Interviewer: The target is a RusA-like resolvase, with this sequence: MNPAPSESIQLELPKLADWLNLNVNLHWAPRNKRAQAWRHGTHIIARQHRLTKGFERVQIDAYVWKSSRRQYDPHNLMPTLKPVIDGLVDYGLLADDSSEYLAGPFIHHGGYGPEKLVLVIQPVRA

The starting minibinder is: MQDVLDSLEINAKVFFKEQGEKVIKKLMKKAKKKLKKVGKKDYIDTAYDAVDEVAKENGQSFLAIFKNN

All structures and outcomes here are computed predictions, with no experimental measurement behind them.

What happens with Ile10Leu/Val14Glu, on the binder's first helix?

Designer: It scores below the starting design, which stays our reference. Binder Ile10 rests against target Ala17, Lys33 and Ala37, while binder Val14 grazes target Lys15 and Leu16. The variant has no reliable predicted placement. Reshaping a hydrophobic contact or bringing a charge near a leucine could each hurt, but the effects can't be separated.

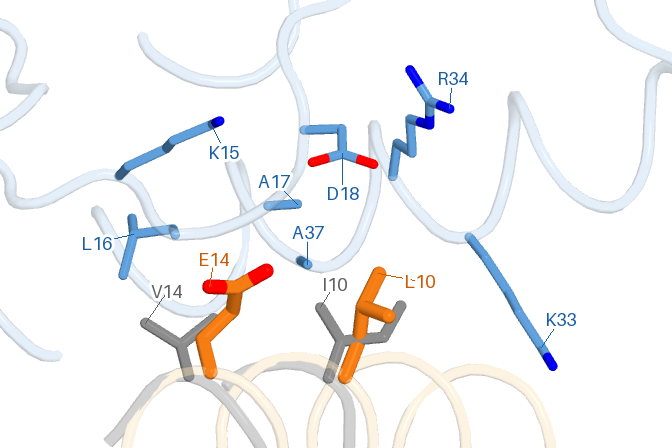
Ile10Leu/Val14Glu, with old side chains in gray, new ones in orange, and target residues including Lys15, Leu16, Lys33 and Ala37 in blue. Throughout, dashed lines are the polar contacts of just the one model drawn; the discussion ignores those that don't recur across predictions.

Interviewer: What about Ser7Phe, on the same helix?

Designer: That scores below the reference. Binder Ser7 hydrogen-bonds to target His40 and to the backbone of target Gln36 and Ala37. Phenylalanine is much larger and has no hydroxyl for those bonds, and with it the docking becomes uncertain.

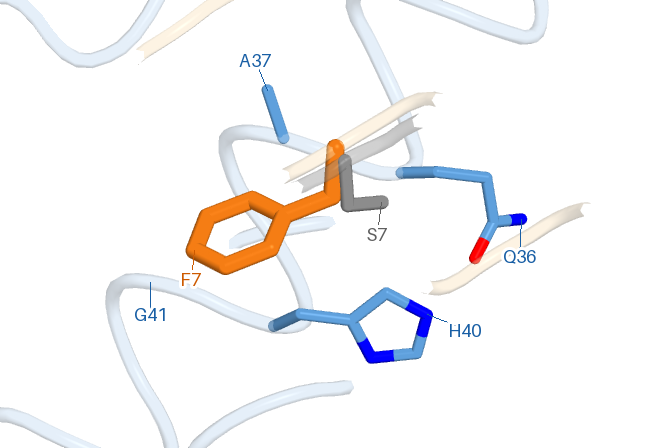
Ser7Phe beside target Gln36, Ala37, His40 and Gly41.

Interviewer: And Ser7Glu?

Designer: It also scores below the reference, with no dependable pose. Glutamate can accept hydrogen bonds, but when charged it cannot donate one as serine does, and it reaches considerably farther.

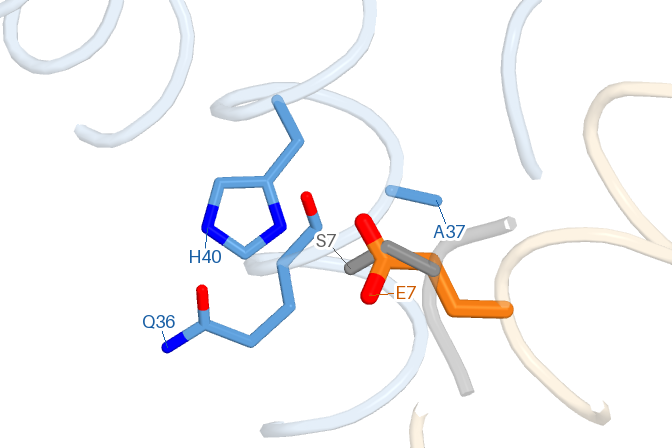
Ser7Glu with target Gln36, Ala37 and His40.

Interviewer: How does Ser7Gln do?

Designer: Below the reference again, and its placement is unsettled. Glutamine is neutral and can both donate and accept hydrogen bonds. Since aromatic, acidic and neutral polar replacements all fall short, I infer that size matters this close to the target's backbone.

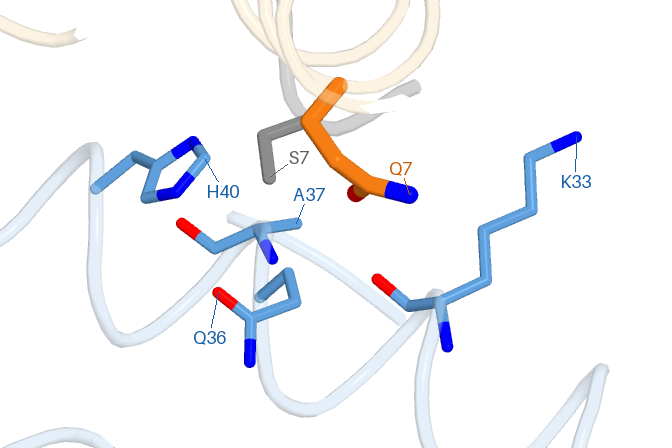
Ser7Gln near target Lys33, Gln36, Ala37 and His40.

Interviewer: One helical turn along, what does Asn11Trp do?

Designer: The variant scores below the reference. Binder Asn11 hydrogen-bonds to the backbone of target Leu16. With tryptophan no clear arrangement emerges, perhaps because its large rings cannot fit where the small amide sits.

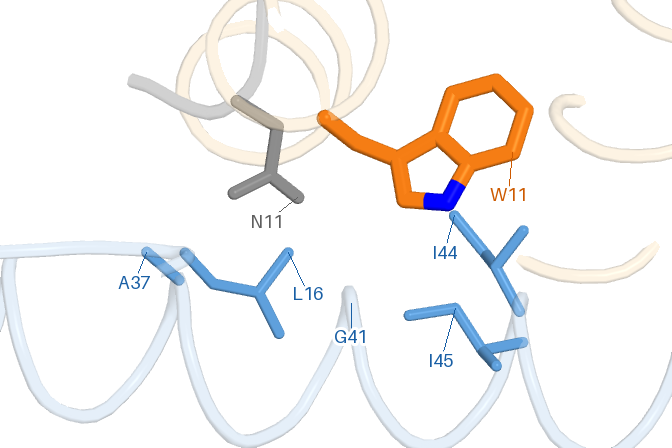
Asn11Trp among target Leu16, Ala37, Gly41, Ile44 and Ile45.

Interviewer: And Asn11Gln/Leu63Tyr, which also involves the fourth helix?

Designer: The pair scores below the reference. It lengthens the amide that reaches target Leu16 and puts a bulky ring where binder Leu63 leans on target Gln48. Either could disturb the fit, and the modelled complex is too uncertain to say which.

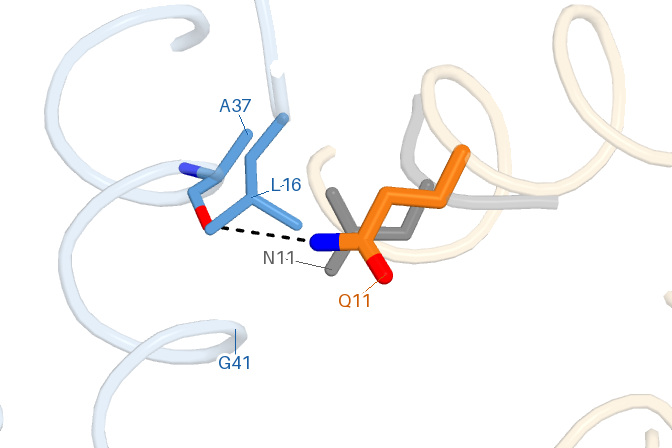
Asn11Gln with target Leu16, Ala37 and Gly41.

Interviewer: What about Phe66Leu/Lys67Asn, both on the fourth helix?

Designer: This scores far above the reference and replaces it, so both mutations carry forward. Binder Phe66 touches target Leu16, Ile44 and Ile45, whereas leucine keeps only Ile45. Binder Lys67 lies against target Gln48, near the positive target Arg50, while asparagine makes no lasting contact. Elsewhere, binder Asn11 gains packing and a backbone hydrogen bond at target Ala37, binder Ser7 trades its bonds to the target backbone for packing against Gln36, and binder Asp6 leaves target Lys33. Less charge repulsion or an easier fit might explain the gain, but neither mutation can take the credit alone.

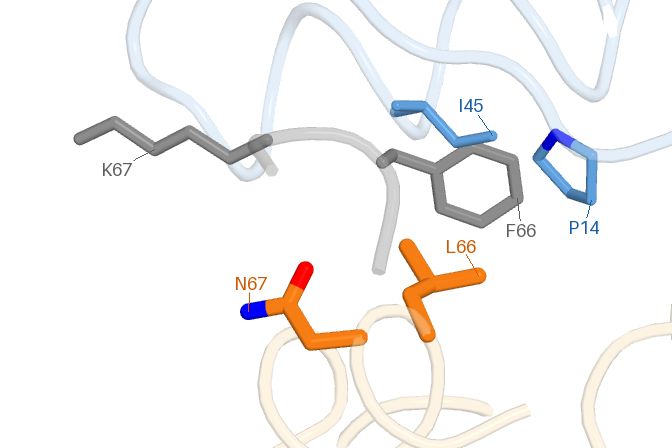
Phe66Leu/Lys67Asn with target Pro14 and Ile45, the old binder laid onto the new pose.

Interviewer: On the third helix, how does Asp45Pro fare?

Designer: It scores below the new reference. Binder Asp45 forms a salt bridge with target Arg47, which proline only brushes. Binder Ile44 also loses target His43, although binder Ser7 gains contact with target Ala37. The missing charge pair is a likely cause.

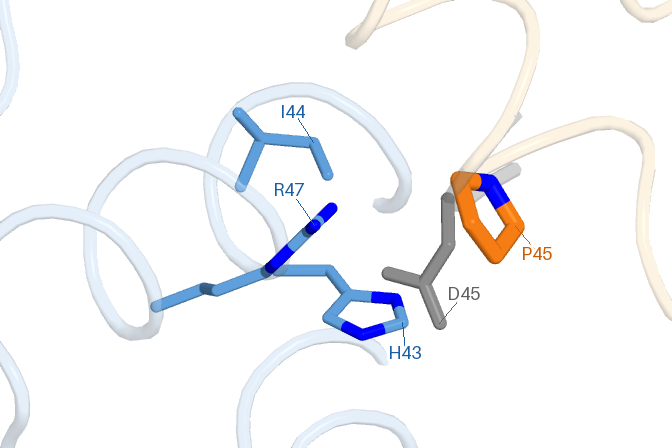
Asp45Pro beside target His43, Ile44 and Arg47.

Interviewer: What comes of Ile44Leu/Leu66Phe?

Designer: Together they score below the reference. Binder Ile44 sits against target His40, His43 and Ile44, and leucine retains just the histidines. The restored binder Phe66 meets target Pro14 as well as Ile45, while binder Asn11 loses its packing against target Ala37. The added contact apparently doesn't offset the losses, though either mutation could be responsible.

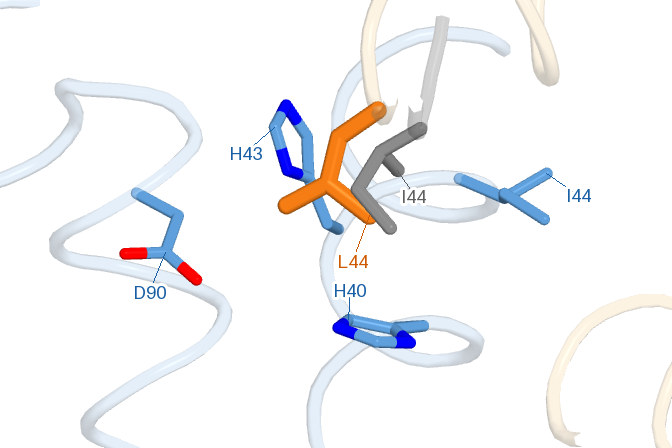
Ile44Leu with target His40, His43, Ile44 and Asp90.

Interviewer: And the charge reversal Glu18Lys, on the first helix?

Designer: It scores about level with the reference and isn't kept. Neither side chain holds a contact with the target, so the charge here seems to matter little.

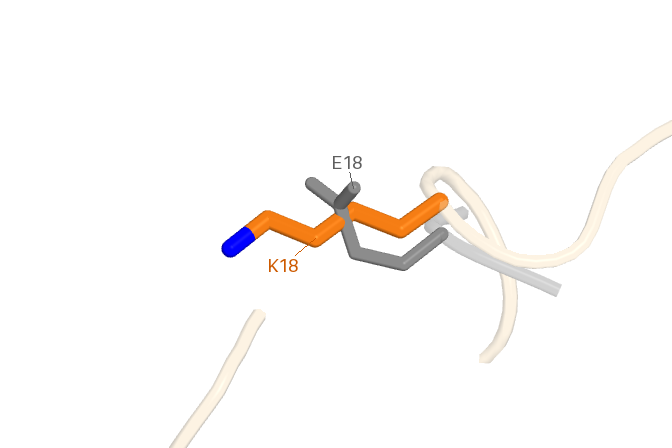
Glu18Lys, with no target residue close enough to be drawn.

Interviewer: How about Asn11His/Ile44Tyr?

Designer: That variant scores far below the reference. Binder Asn11 sits against target Ala37, and binder Ile44 against target His40, His43 and Ile44. With rings at both positions, the binder cannot be placed reliably. Crowding is plausible at either site.

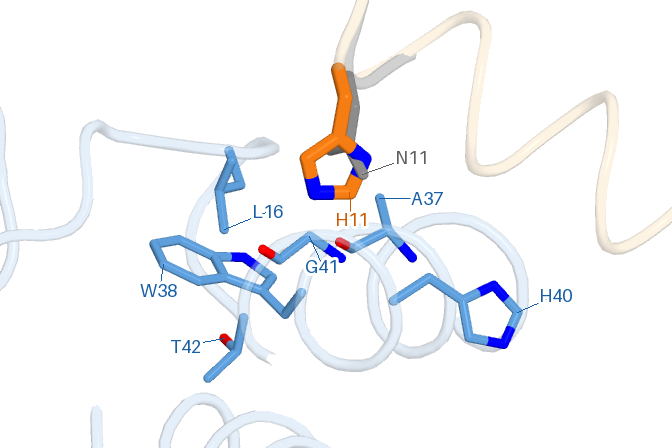
Asn11His near target Leu16, Ala37, His40 and Gly41, the variant laid onto the earlier design's pose.

Interviewer: What does Asn11Val give?

Designer: It scores far above the reference and is carried forward. Valine gives up the hydrogen bond to the backbone of target Ala37 but still nestles against that residue. Binder Asp6 gains packing and a salt bridge with target Lys33, binder Ser7 moves its packing from target His40 to Ala37, and binder Val14 loses target Pro14 and Leu16. My reading is that this spot suits a compact nonpolar group, which is cheaper to bury than an amide. That also fits the lower-scoring variants containing tryptophan, glutamine or histidine here.

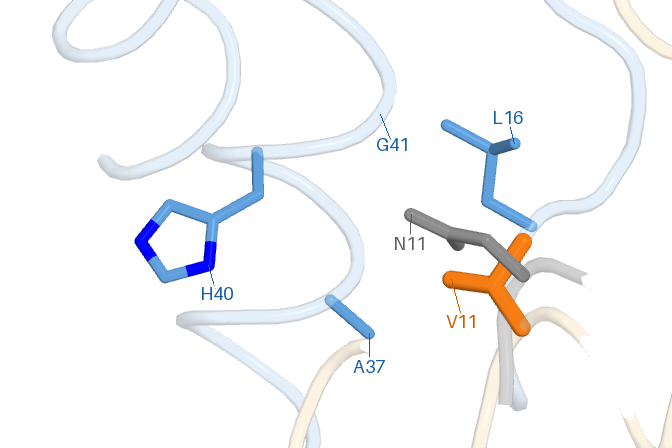
Asn11Val among target Leu16, Ala37, His40 and Gly41.

Interviewer: And Asp49Phe/Leu66Ala, on the third and fourth helices?

Designer: The combination scores far below the reference, without a trustworthy pose. It removes the salt bridge from binder Asp49 to target Arg47 and shortens the leucine that reaches target Ile45. Either loss could be costly.

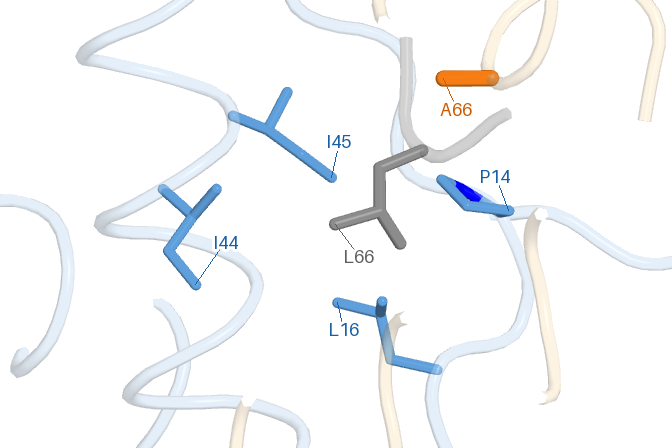
Leu66Ala with target Pro14, Leu16, Ile44 and Ile45.

Interviewer: How does Leu63Arg compare?

Designer: It scores far below the reference. Binder Leu63 rests on target Gln48, and arginine leaves the docking unresolved. A long, positive side chain may be unwelcome on a stretch of the target that already carries Arg47 and Arg50.

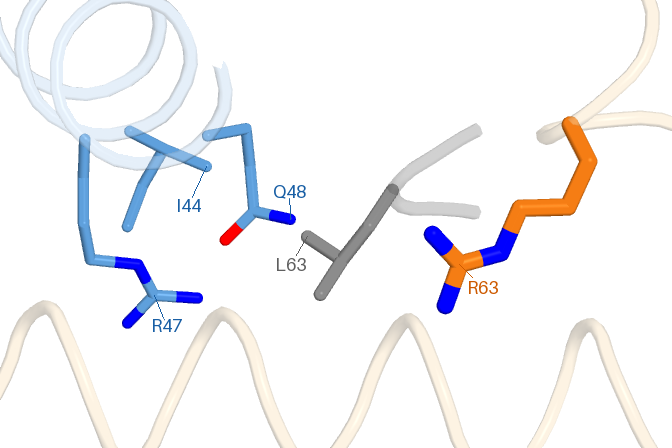
Leu63Arg near target Ile44, Arg47 and Gln48, the variant laid onto the earlier design's pose.

Interviewer: What about Asp49Tyr?

Designer: This too scores far below the reference, and no convincing complex is predicted. Tyrosine cannot replace aspartate's salt bridge to target Arg47. Because this mutation stands alone, it gives more direct evidence that binder position 49 favors an acid.

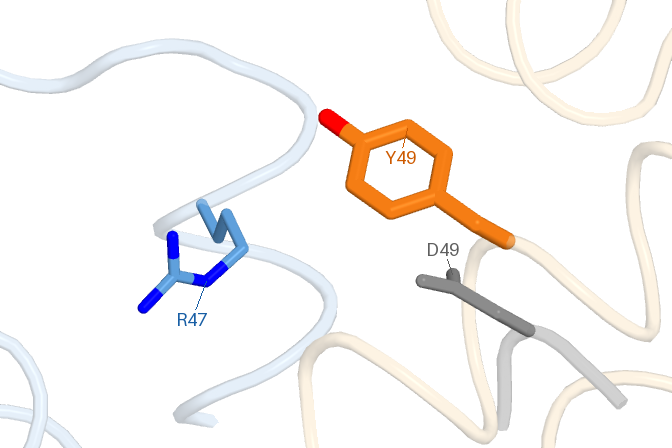
Asp49Tyr beside target Arg47.

Interviewer: And next door, Tyr48Ser?

Designer: It scores above the reference and takes its place. Binder Tyr48 lies across target His40, Gly41 and Ile44. Serine touches target Ile44 and Arg47 and forms hydrogen bonds with target Gln48, including through backbone. The pose shifts, bringing binder Ser7, Val11 and Val14 against target His40, Leu16 and Pro14 respectively, while binder Asp6 parts from target Lys33 and binder Ser7 from target Ala37. Removing the ring probably lets the binder settle differently, with the new hydrogen bonds supporting that position.

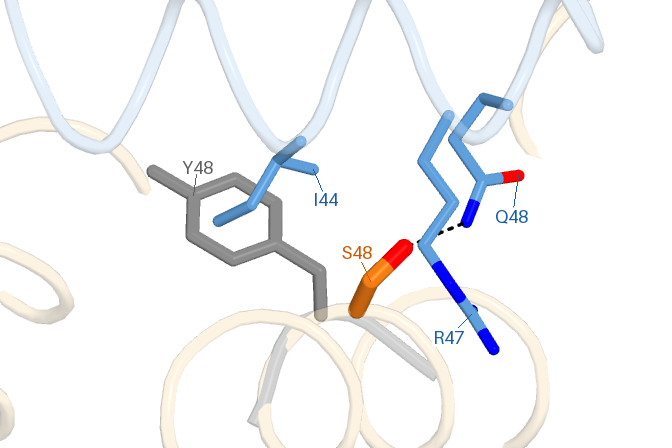
Tyr48Ser with target Ile44, Arg47 and Gln48, the old binder laid onto the new pose.

Interviewer: What is the effect of Leu66Gly?

Designer: The variant scores far below the reference. Binder Leu66 now covers target Pro14 and Ile45, whereas glycine keeps no stable contact. The binder moves: its Leu8 meets target Ile44, its Ile10 swaps target Ala37 for Leu16, its Val11 swaps target Leu16 for Ile45, and its Ser7 leaves target Gln36. This suggests that leucine serves as a hydrophobic anchor. Glycine may also loosen the helix.

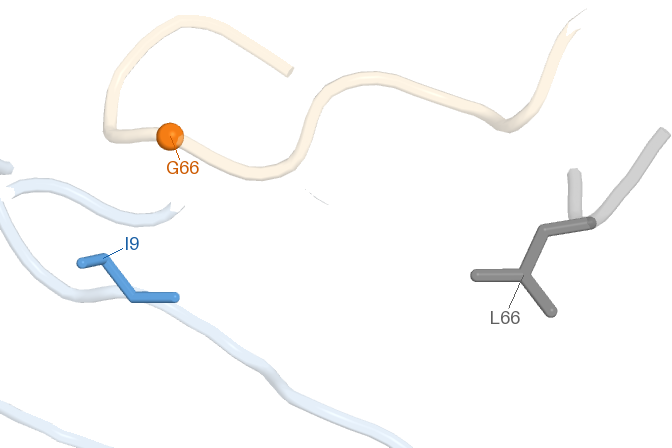
Leu66Gly with target Ile9, the old binder laid onto the new pose.

Interviewer: And Lys22Glu, on the second helix?

Designer: It scores about the same as the reference, so lysine stays. Neither residue engages the target consistently, which probably explains the indifference.

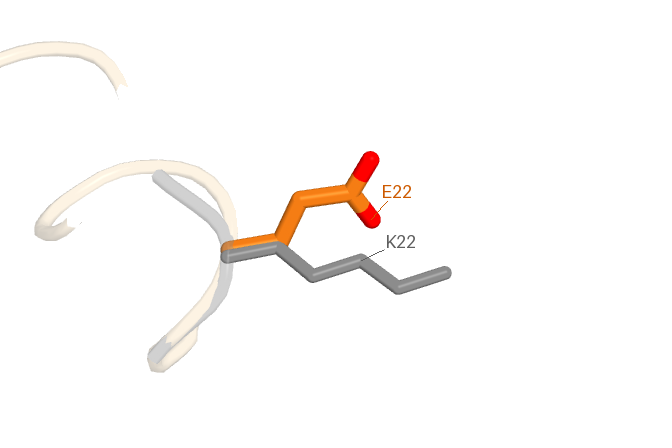
Lys22Glu, with no target residue near enough to show.

Interviewer: Which design ranks highest overall?

Designer: The one carrying Asn11Val/Tyr48Ser/Phe66Leu/Lys67Asn, which scores far above the start and has a confidently predicted interface. Its sequence is: MQDVLDSLEIVAKVFFKEQGEKVIKKLMKKAKKKLKKVGKKDYIDTASDAVDEVAKENGQSFLAILNNN

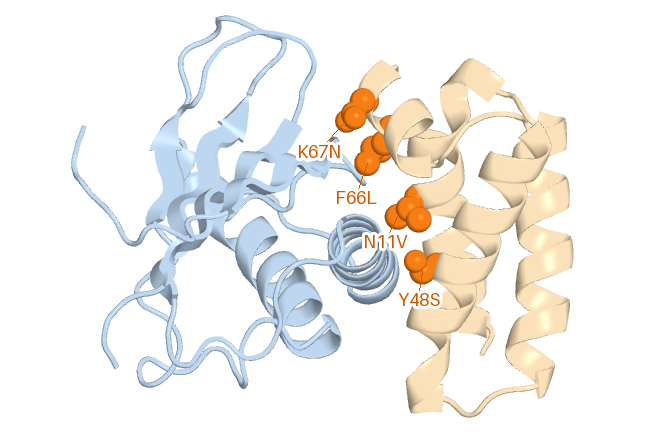
The whole final complex, with the target in pale blue, the binder in pale orange and side chains that differ from the start as orange spheres.

Interviewer: So what does this target want from a binder?

Designer: On the binder's first helix, the predictions favor a small serine at position 7, hydrogen-bonding to target His40, and a compact valine at 11, against target Leu16 and Ala37. Binder Ile10, Val14 and Phe15 extend that nonpolar face over target Pro14, Leu16, Ala37, Ile44 and Ile45.

On the third helix, they favor acids at 45 and 49, both paired with target Arg47, and a small polar residue at 48 that bonds to target Gln48. Binder Ile44 lies against target His40 and His43, although its replacements appear only alongside other mutations.

On the fourth helix, they favor leucine at 63, against target Gln48 and His49, and leucine at 66, over target Pro14 and Ile45, together with a neutral residue at 67.

The predictions argue against enlarging binder positions 7 or 11, removing the acids that face target Arg47, placing a positive charge at binder position 63, or stripping the side chain from 66. Charge reversals away from the interface, at binder positions 18 and 22, make little predicted difference.